# Designing a minibinder against a Nocardioides DUF3303 protein

A tryptophan on one of the target's strands is the most distinctive residue of this site, offering a broad aromatic face near a second tryptophan, a loop and a glutamine-rich helix. The target is a DUF3303 domain-containing protein from Nocardioides, and the binder is a 65-residue minibinder. All structures and binding outcomes here are predicted, not measured.

Target sequence: MLVLAIERWKDGAAGAVYARLAETGRGLPPSVSVHGSWLDEKLRTCWQVMEGATPQDLEAWKAYWDDLMEIDLVPVLTGQQAQAQIPMTRDRDGGS

Starting binder: SIELTPKQKELFRKLIELGIEGVMNGIIIPEGDKLTIATTTSEGKVRIFTYQLNDDDEIVAEIIN

Predicted complex (target, then binder):
């Protein structure tokens, strides 16, 4: 299942976030794929797309970061998956 | 396994028709009647907008980031 994590960093936490990333990493097991991670320029919100996490993995991951941020987890689709649900959205062949 | 609602499908179809670049390669976050879509610009920056249809079936967009 493809999941978006929305990390809302606590006020003043950015230095500690970067320090923990450098020392112990993201806190995710190797079975979890991170497809991308994007940071707001104000360093307060990060969006991260992940796949392969169990519910237990997600709970452990939230606990790993609980002192520095609040994490919301939302099931998501790729644009290709969404497009696949839209019949005849791209082309209409009126020819033979 | 997420299935879009009919309103979300119509919204996404309209976004594609308008030629909003990147939505076909973006990340789609469905919630209620809305779609929040994260895309990457040609400059490599992430844009995150929430889209919905108003009562006149027109797209309304709100910047998230």
């Amino acid at each position: 299942m493809l999941v978006l994590a929305i990390e809302r960093w606590k006020d003043g936490a950015a230095g500690a976030v970067y320090a923990r990333l450098a020392e112990t990493g993201r806190g995710l097991p190797p079975s979890v794929s991170v497809h991308g991670s994007w940071l707001d320029e104000k360093l307060r919100t990060c969006w991260q797309v992940m796949e392969g996490a169990t519910p237990q993995d997600l709970e452990a991951w939230k606990a790993y970061w609980d002192d520095l941020m609040e994490i919301d987890l939302v099931p998501v689709l790729t644009g290709q998956q969404a497009q696949a649900q839209i019949p005849m959205t791209r082309d209409r062949d009126g020819g033979s | 396994s997420i299935e879009l609602t009919p309103k979300q499908k119509e919204l996404f179809r309209k976004l594609i028709e308008l030629g909003i670049e990147g939505v076909m390669n973006g990340i789609i976050i469905p919630e209620g009647d809305k779609l929040t879509i994260a895309t990457t610009t040609s400059e490599g920056k992430v844009r995150i907008f929430t889209y919905q249809l108003n009562d006149d079936d027109e797209i309304v967009a709100e910047i998230i980031n």

Mutations always refer to the binder. Each mutant is compared with its parent, the best design up to that point.

## P30I

Binder Pro30, on the first strand, only grazes target Pro75. P30I is predicted to yield a far looser binder, with no reliable bound arrangement, and is dropped. So light a contact does not explain the loss; the proline may help shape the strand.

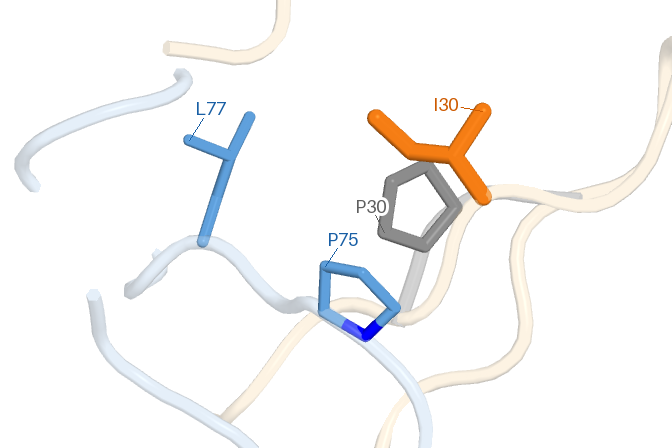
P30I near target Pro75 and Leu77, with the old side chain gray, the new one orange and target residues blue. Here and below, any dashes link polar atoms that lie close in one sampled model; the text goes by what most predictions agree on, which may be fewer bonds.

## F12H/I28D/I48V

Binder Phe12 lies against target Gly79, Ala82, Gln83 and Ile86. Binder Ile28 rests on target Leu77 and Gly79 and pairs its backbone with Leu77, while binder Ile48 meets target Trp47. With these mutations, predicted binding appears greatly diminished, and the parent stays. No dependable complex emerges. Polar groups at greasy contacts are a plausible cause, though no single mutation can be blamed.

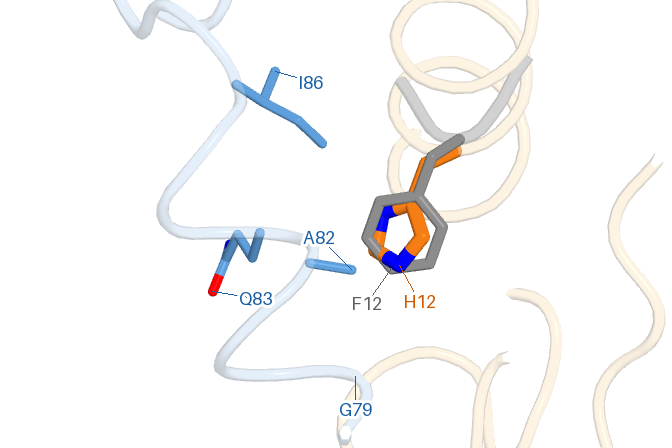
F12H beside target Gly79, Ala82, Gln83 and Ile86.

## E43D/E58V/I64E

Binder Glu43 and Glu58 have no steady partners, and Ile64 just brushes target Trp47. The mutant seems, in the model, to bind about as strongly as the parent and is not kept. None of the new residues holds a contact, suggesting that these positions are peripheral. The backbone hydrogen bond from binder Met24 to target Gln80 disappears at no evident cost.

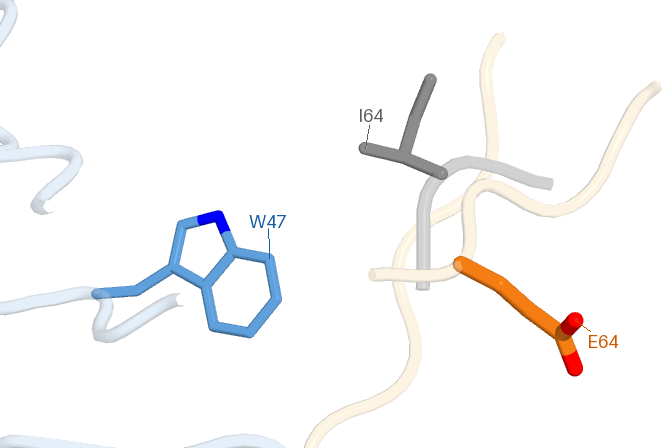
I64E near target Trp47.

## L4M/I16F/I28M

Binder Leu4 sits against target Leu77, Ala82 and Gln85, its backbone hydrogen-bonded to Gln85. Binder Ile16 skims target Gln83, and Ile28 covers target Leu77 and Gly79. With all three replaced, modelled binding holds steady, so the parent remains.

Binder Met4 gives up only the Leu77 contact, Phe16 reaches target Met88, and Met28 reproduces the isoleucine's contacts. Elsewhere, binder Thr40 meets target Trp38 and the bond to target Gln80 is lost. These positions appear to accept other sizeable hydrophobic residues.

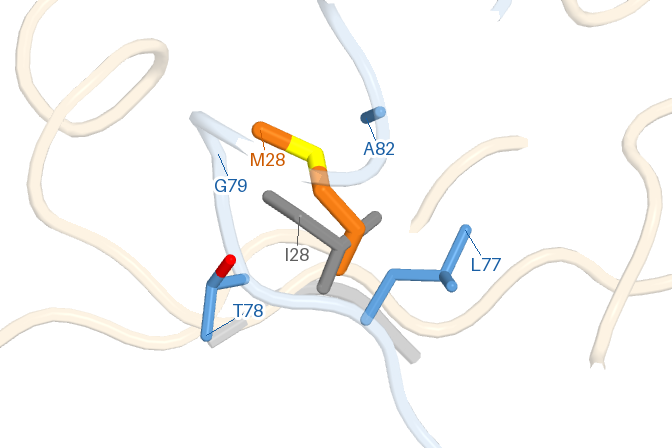
I28M beside target Leu77, Thr78, Gly79 and Ala82.

## E3R/I27V

Binder Glu3 lightly touches target Gln85, and Ile27 nestles against target Val49 and Val76. Compared with the parent, the mutant shows essentially no change in predicted affinity and is set aside. Both new residues keep those contacts. Valine, branched like isoleucine, is apparently large enough here.

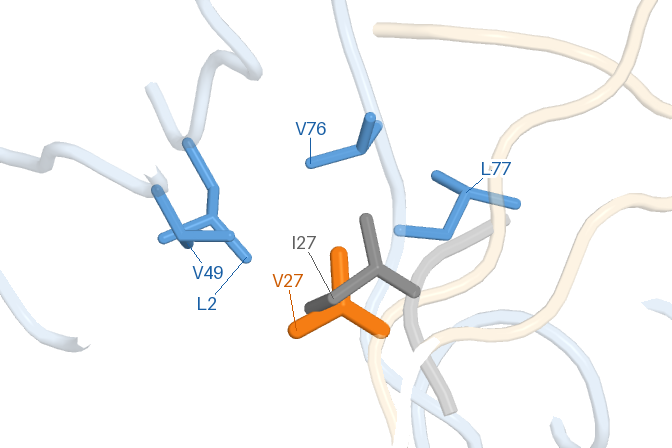
I27V among target Leu2, Val49, Val76 and Leu77.

## N25T/I28A/I29V

Binder Asn25 grazes target Gln80, Ile28 lies on target Leu77 and Gly79, and Ile29 meets target Leu4 and Val76. These mutations are expected to yield a much looser binder, and are discarded. The model finds no convincing placement. Trimming adjacent isoleucines may remove too much nonpolar surface, although N25T could contribute.

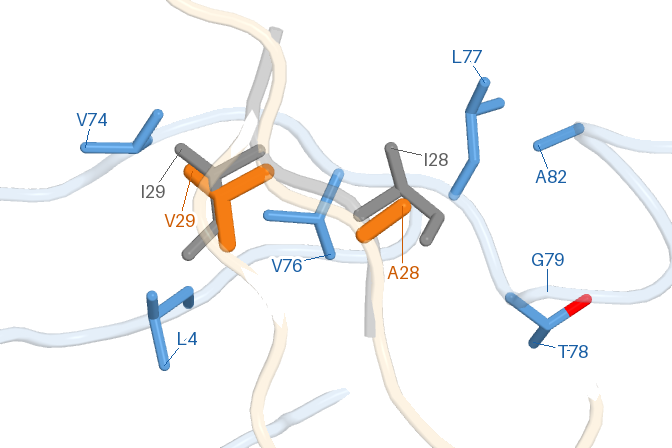
I28A and I29V with target Leu4, Val76, Leu77, Gly79 and their neighbors.

## E3H/F12N/I27A

Binder Glu3 is marginal to target Gln85, whereas Phe12 covers the target helix and Ile27 engages target Val49 and Val76. In the presence of these mutations, computed binding appears sharply diminished, leaving the parent in place. No trustworthy complex forms. Losing hydrophobic bulk at binder position 12, 27 or both is the likeliest reason.

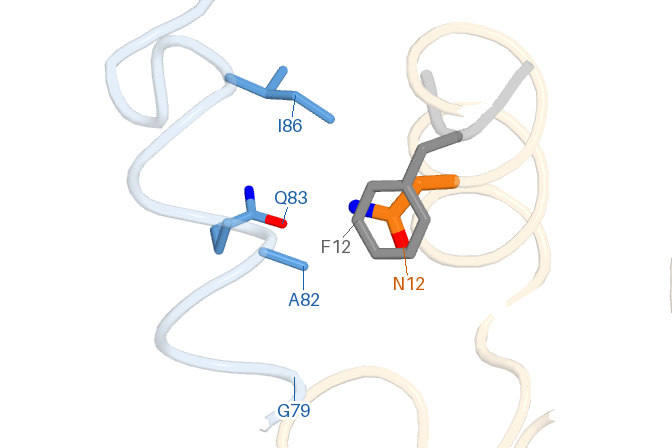
F12N facing target Gly79, Ala82, Gln83 and Ile86.

## I48L

Binder Ile48, on the third strand, leans on target Trp47. The I48L mutant is predicted to bind more strongly and becomes the parent. Leu48 has the same partner, and the bond from binder Met24 to target Gln80 drops out. The contacts do not explain the gain; leucine, branching farther from the backbone, may fit the indole ring better.

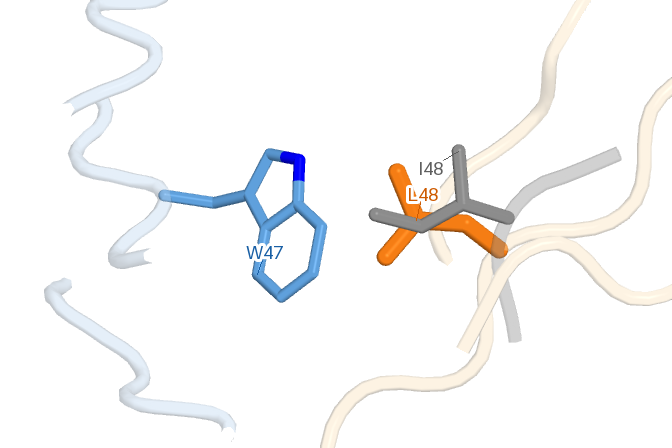
I48L against target Trp47.

## I2V/M24N

Binder Ile2 touches target Pro75, Val76 and Leu77, with a backbone hydrogen bond to Gln85. Binder Met24 rests on target Gln83. With I2V/M24N, modelled binding rises, and both are carried forward.

Val2 loses only the Val76 contact. Asn24 and the backbone of binder Val23 now hydrogen-bond to target Gln83, and binder Ile28 reaches target Ala82. An amide is a natural partner for glutamine, which may explain the gain, but neither mutation is tested alone.

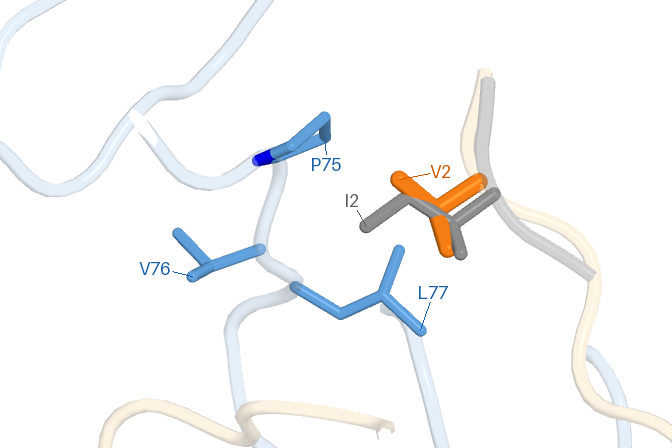
I2V beside target Pro75, Val76 and Leu77.

## E3I/L4S/I16Q

Binder Glu3 skims target Gln85, Leu4 sits on target Leu77, Ala82 and Gln85, and Ile16 now presses on target Gln83. Relative to the parent, this mutant shows a large loss of predicted affinity and is rejected. Its position on the target is unresolved. Making binder residues 4 and 16 polar probably removes useful packing.

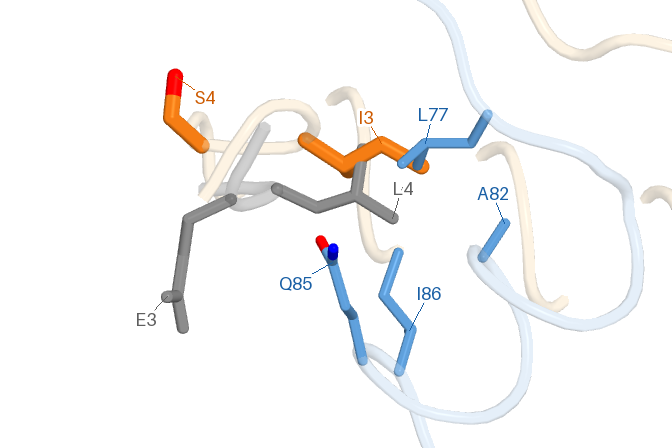
E3I and L4S near target Leu77, Ala82, Gln85 and Ile86.

## L4F/L48I

Binder Leu4 lies against target Leu77, Ala82 and Gln85, and Leu48 against target Trp47. The pair of mutations yields a far looser binder in the prediction, so the parent stays.

Phe4 adds target Ile86 but loses the backbone bond to Gln85. Ile48 touches target Trp38 and Trp47, while binder Val46 leaves Trp47. Binder Glu10 forms a salt bridge with target Arg90, but binder Arg13 also crowds that like charge. Undoing I48L plausibly accounts for part of the loss; new contacts evidently need not improve the fit.

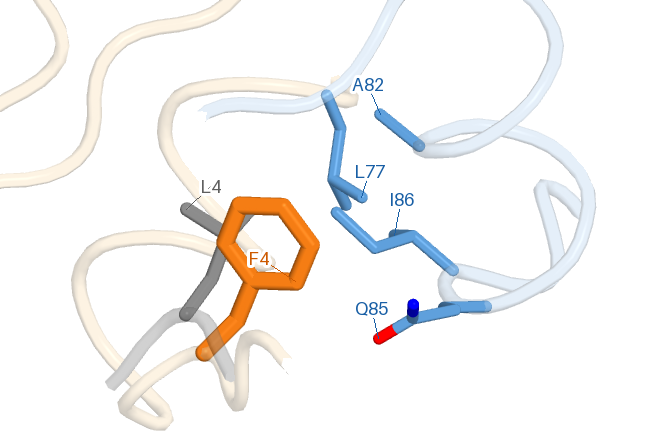
L4F beside target Leu77, Ala82, Gln85 and Ile86.

## A38M/T40E/K45R

On the binder's second strand, Ala38 has no steady partner and Thr40 hydrogen-bonds to target Trp38. Binder Lys45 makes no lasting contact. With these mutations, predicted binding appears greatly enhanced, and the mutant becomes the parent.

Met38 packs against target Leu4, Trp38 and Trp47. Glu40 keeps the hydrogen bond and also lies against target Trp38, while Arg45 stays unengaged. A flexible methionine filling space beside the aromatic rings is an attractive explanation, though the gain belongs to the set.

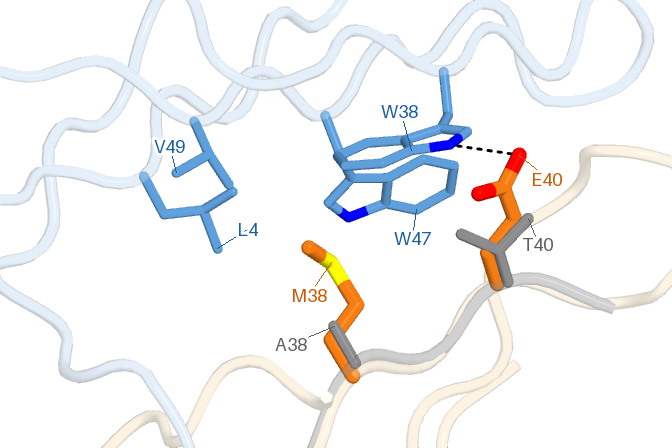
A38M and T40E with target Leu4, Trp38, Trp47 and Val49.

## L4F

Binder Leu4 now touches target Leu77 and Ala82, with its backbone bonded to Gln85. The L4F mutant seems to bind about as strongly as the parent in the model, and leucine is retained. Phe4 adds packing on target Gln85 and Ile86 and keeps the hydrogen bond. The ring is therefore tolerated here, which points toward L48I in the earlier pair, although the parent has since changed.

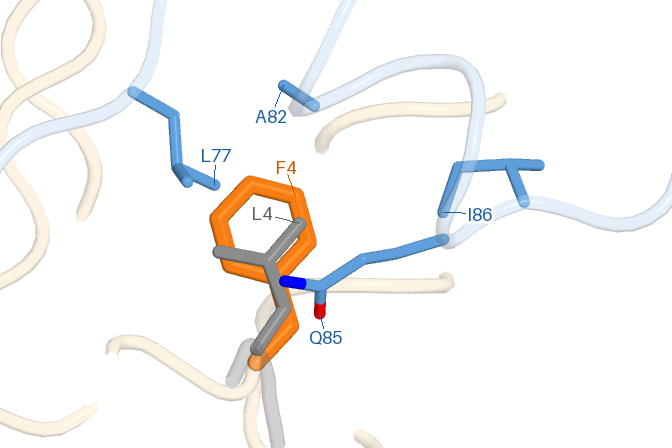
L4F with target Leu77, Ala82, Gln85 and Ile86.

## V2Y/P30M/R45N

Binder Val2 contacts target Pro75 and Leu77, Pro30 grazes target Pro75 and Val76, and Arg45 has no steady partner. With these replaced, computed binding drops, and the mutant is not kept.

Tyr2 retains target Pro75 and the backbone bond to Gln85 but leaves Leu77. Met30 settles on target Val76 and Leu77, Asn45 remains free, and binder Ile28 loses target Ala82. Either larger side chain may disturb the fit along the target loop.

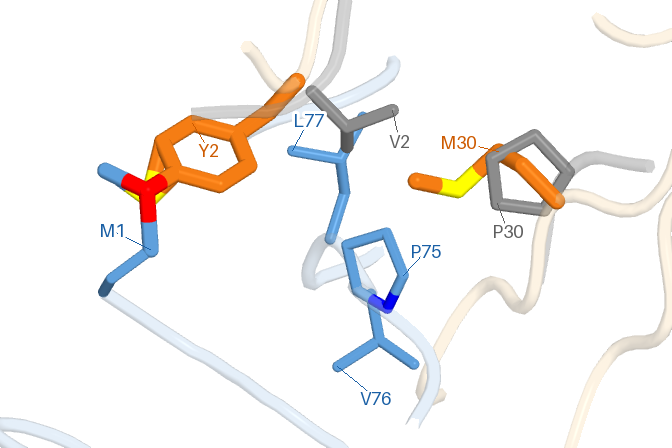
V2Y and P30M near target Met1, Pro75, Val76 and Leu77.

## I27A

Binder Ile27 packs against target Val49, Val76 and Thr78. Compared with the parent, I27A shows a large loss of predicted affinity and is discarded. Ala27 loses those partners and merely brushes target Leu77. Since valine was tolerated, a methyl group is probably too small to fill this hydrophobic patch.

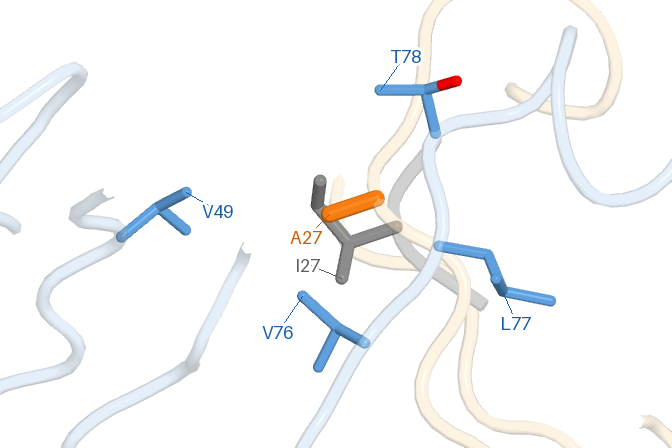
I27A among target Val49, Val76, Leu77 and Thr78.

## L4S/E40A/R45A

Binder Leu4 engages target Leu77, Ala82 and Gln85, Glu40 packs and hydrogen-bonds with target Trp38, and Arg45 is unengaged. These mutations are predicted to yield a much looser binder, and the parent stands.

Ser4 and Ala45 hold no contacts, and Ala40 hardly reaches target Trp38. Binder Val2 also loses target Leu77 and its bond to Gln85. The binder's N-terminal segment seems to come loose, though weaker contact with the tryptophan may matter too.

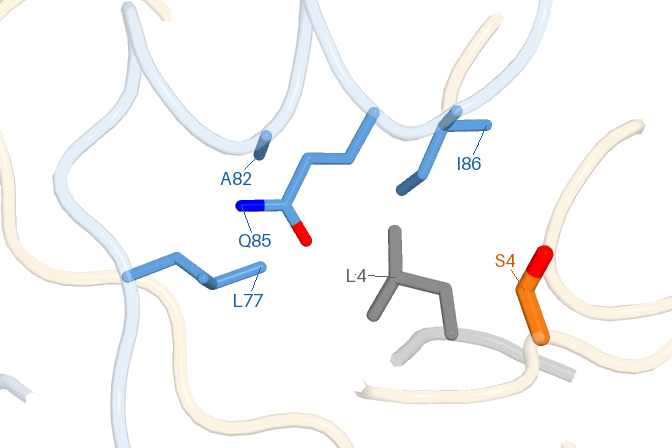
L4S near target Leu77, Ala82, Gln85 and Ile86.

## What the predictions favor

The best design carries I2V/M24N/A38M/T40E/K45R/I48L. It is predicted to bind far better than the start, with a confidently modelled interface.

Final binder: SVELTPKQKELFRKLIELGIEGVNNGIIIPEGDKLTIMTETSEGRVRLFTYQLNDDDEIVAEIIN

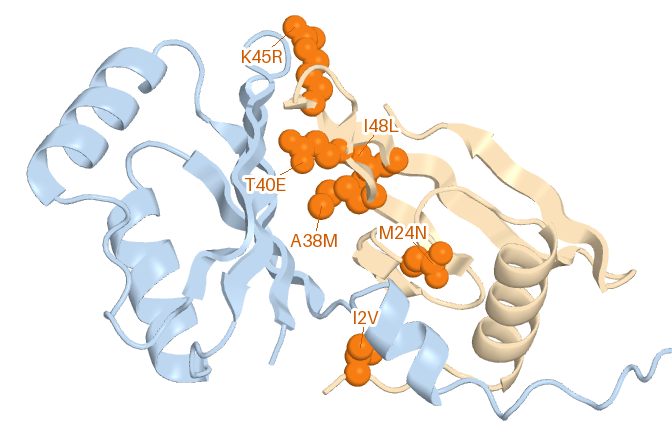
The final complex, with the target pale blue, the binder pale orange and side chains that differ from the start as orange spheres.

At target Trp38 and Trp47, the predictions favor leucine over isoleucine at binder position 48. They also favor Met38 with Glu40, introduced together with Arg45, while binder Val46 touches both rings.

Along the target loop, binder Gly26 and Ile28 make backbone hydrogen bonds to target Gly79 and Leu77. Binder position 27 needs a hydrophobic side chain such as isoleucine or valine against target Val49 and Val76. Position 28 accepts isoleucine or methionine, and Ile29 covers target Leu4 and Val76.

On the target helix, the favored binder keeps Phe12 against Ala82, Gln83 and Ile86, and offers Asn24 as a hydrogen-bond partner for Gln83. Binder position 4 accepts leucine, methionine or phenylalanine, and its backbone joins that of Val2 in bonding to target Gln85.

The predictions argue against alanine at binder position 27 and against replacing Pro30. Small or polar residues at binder positions 4, 12 and 28 are also best avoided, although that evidence comes only from combined mutations.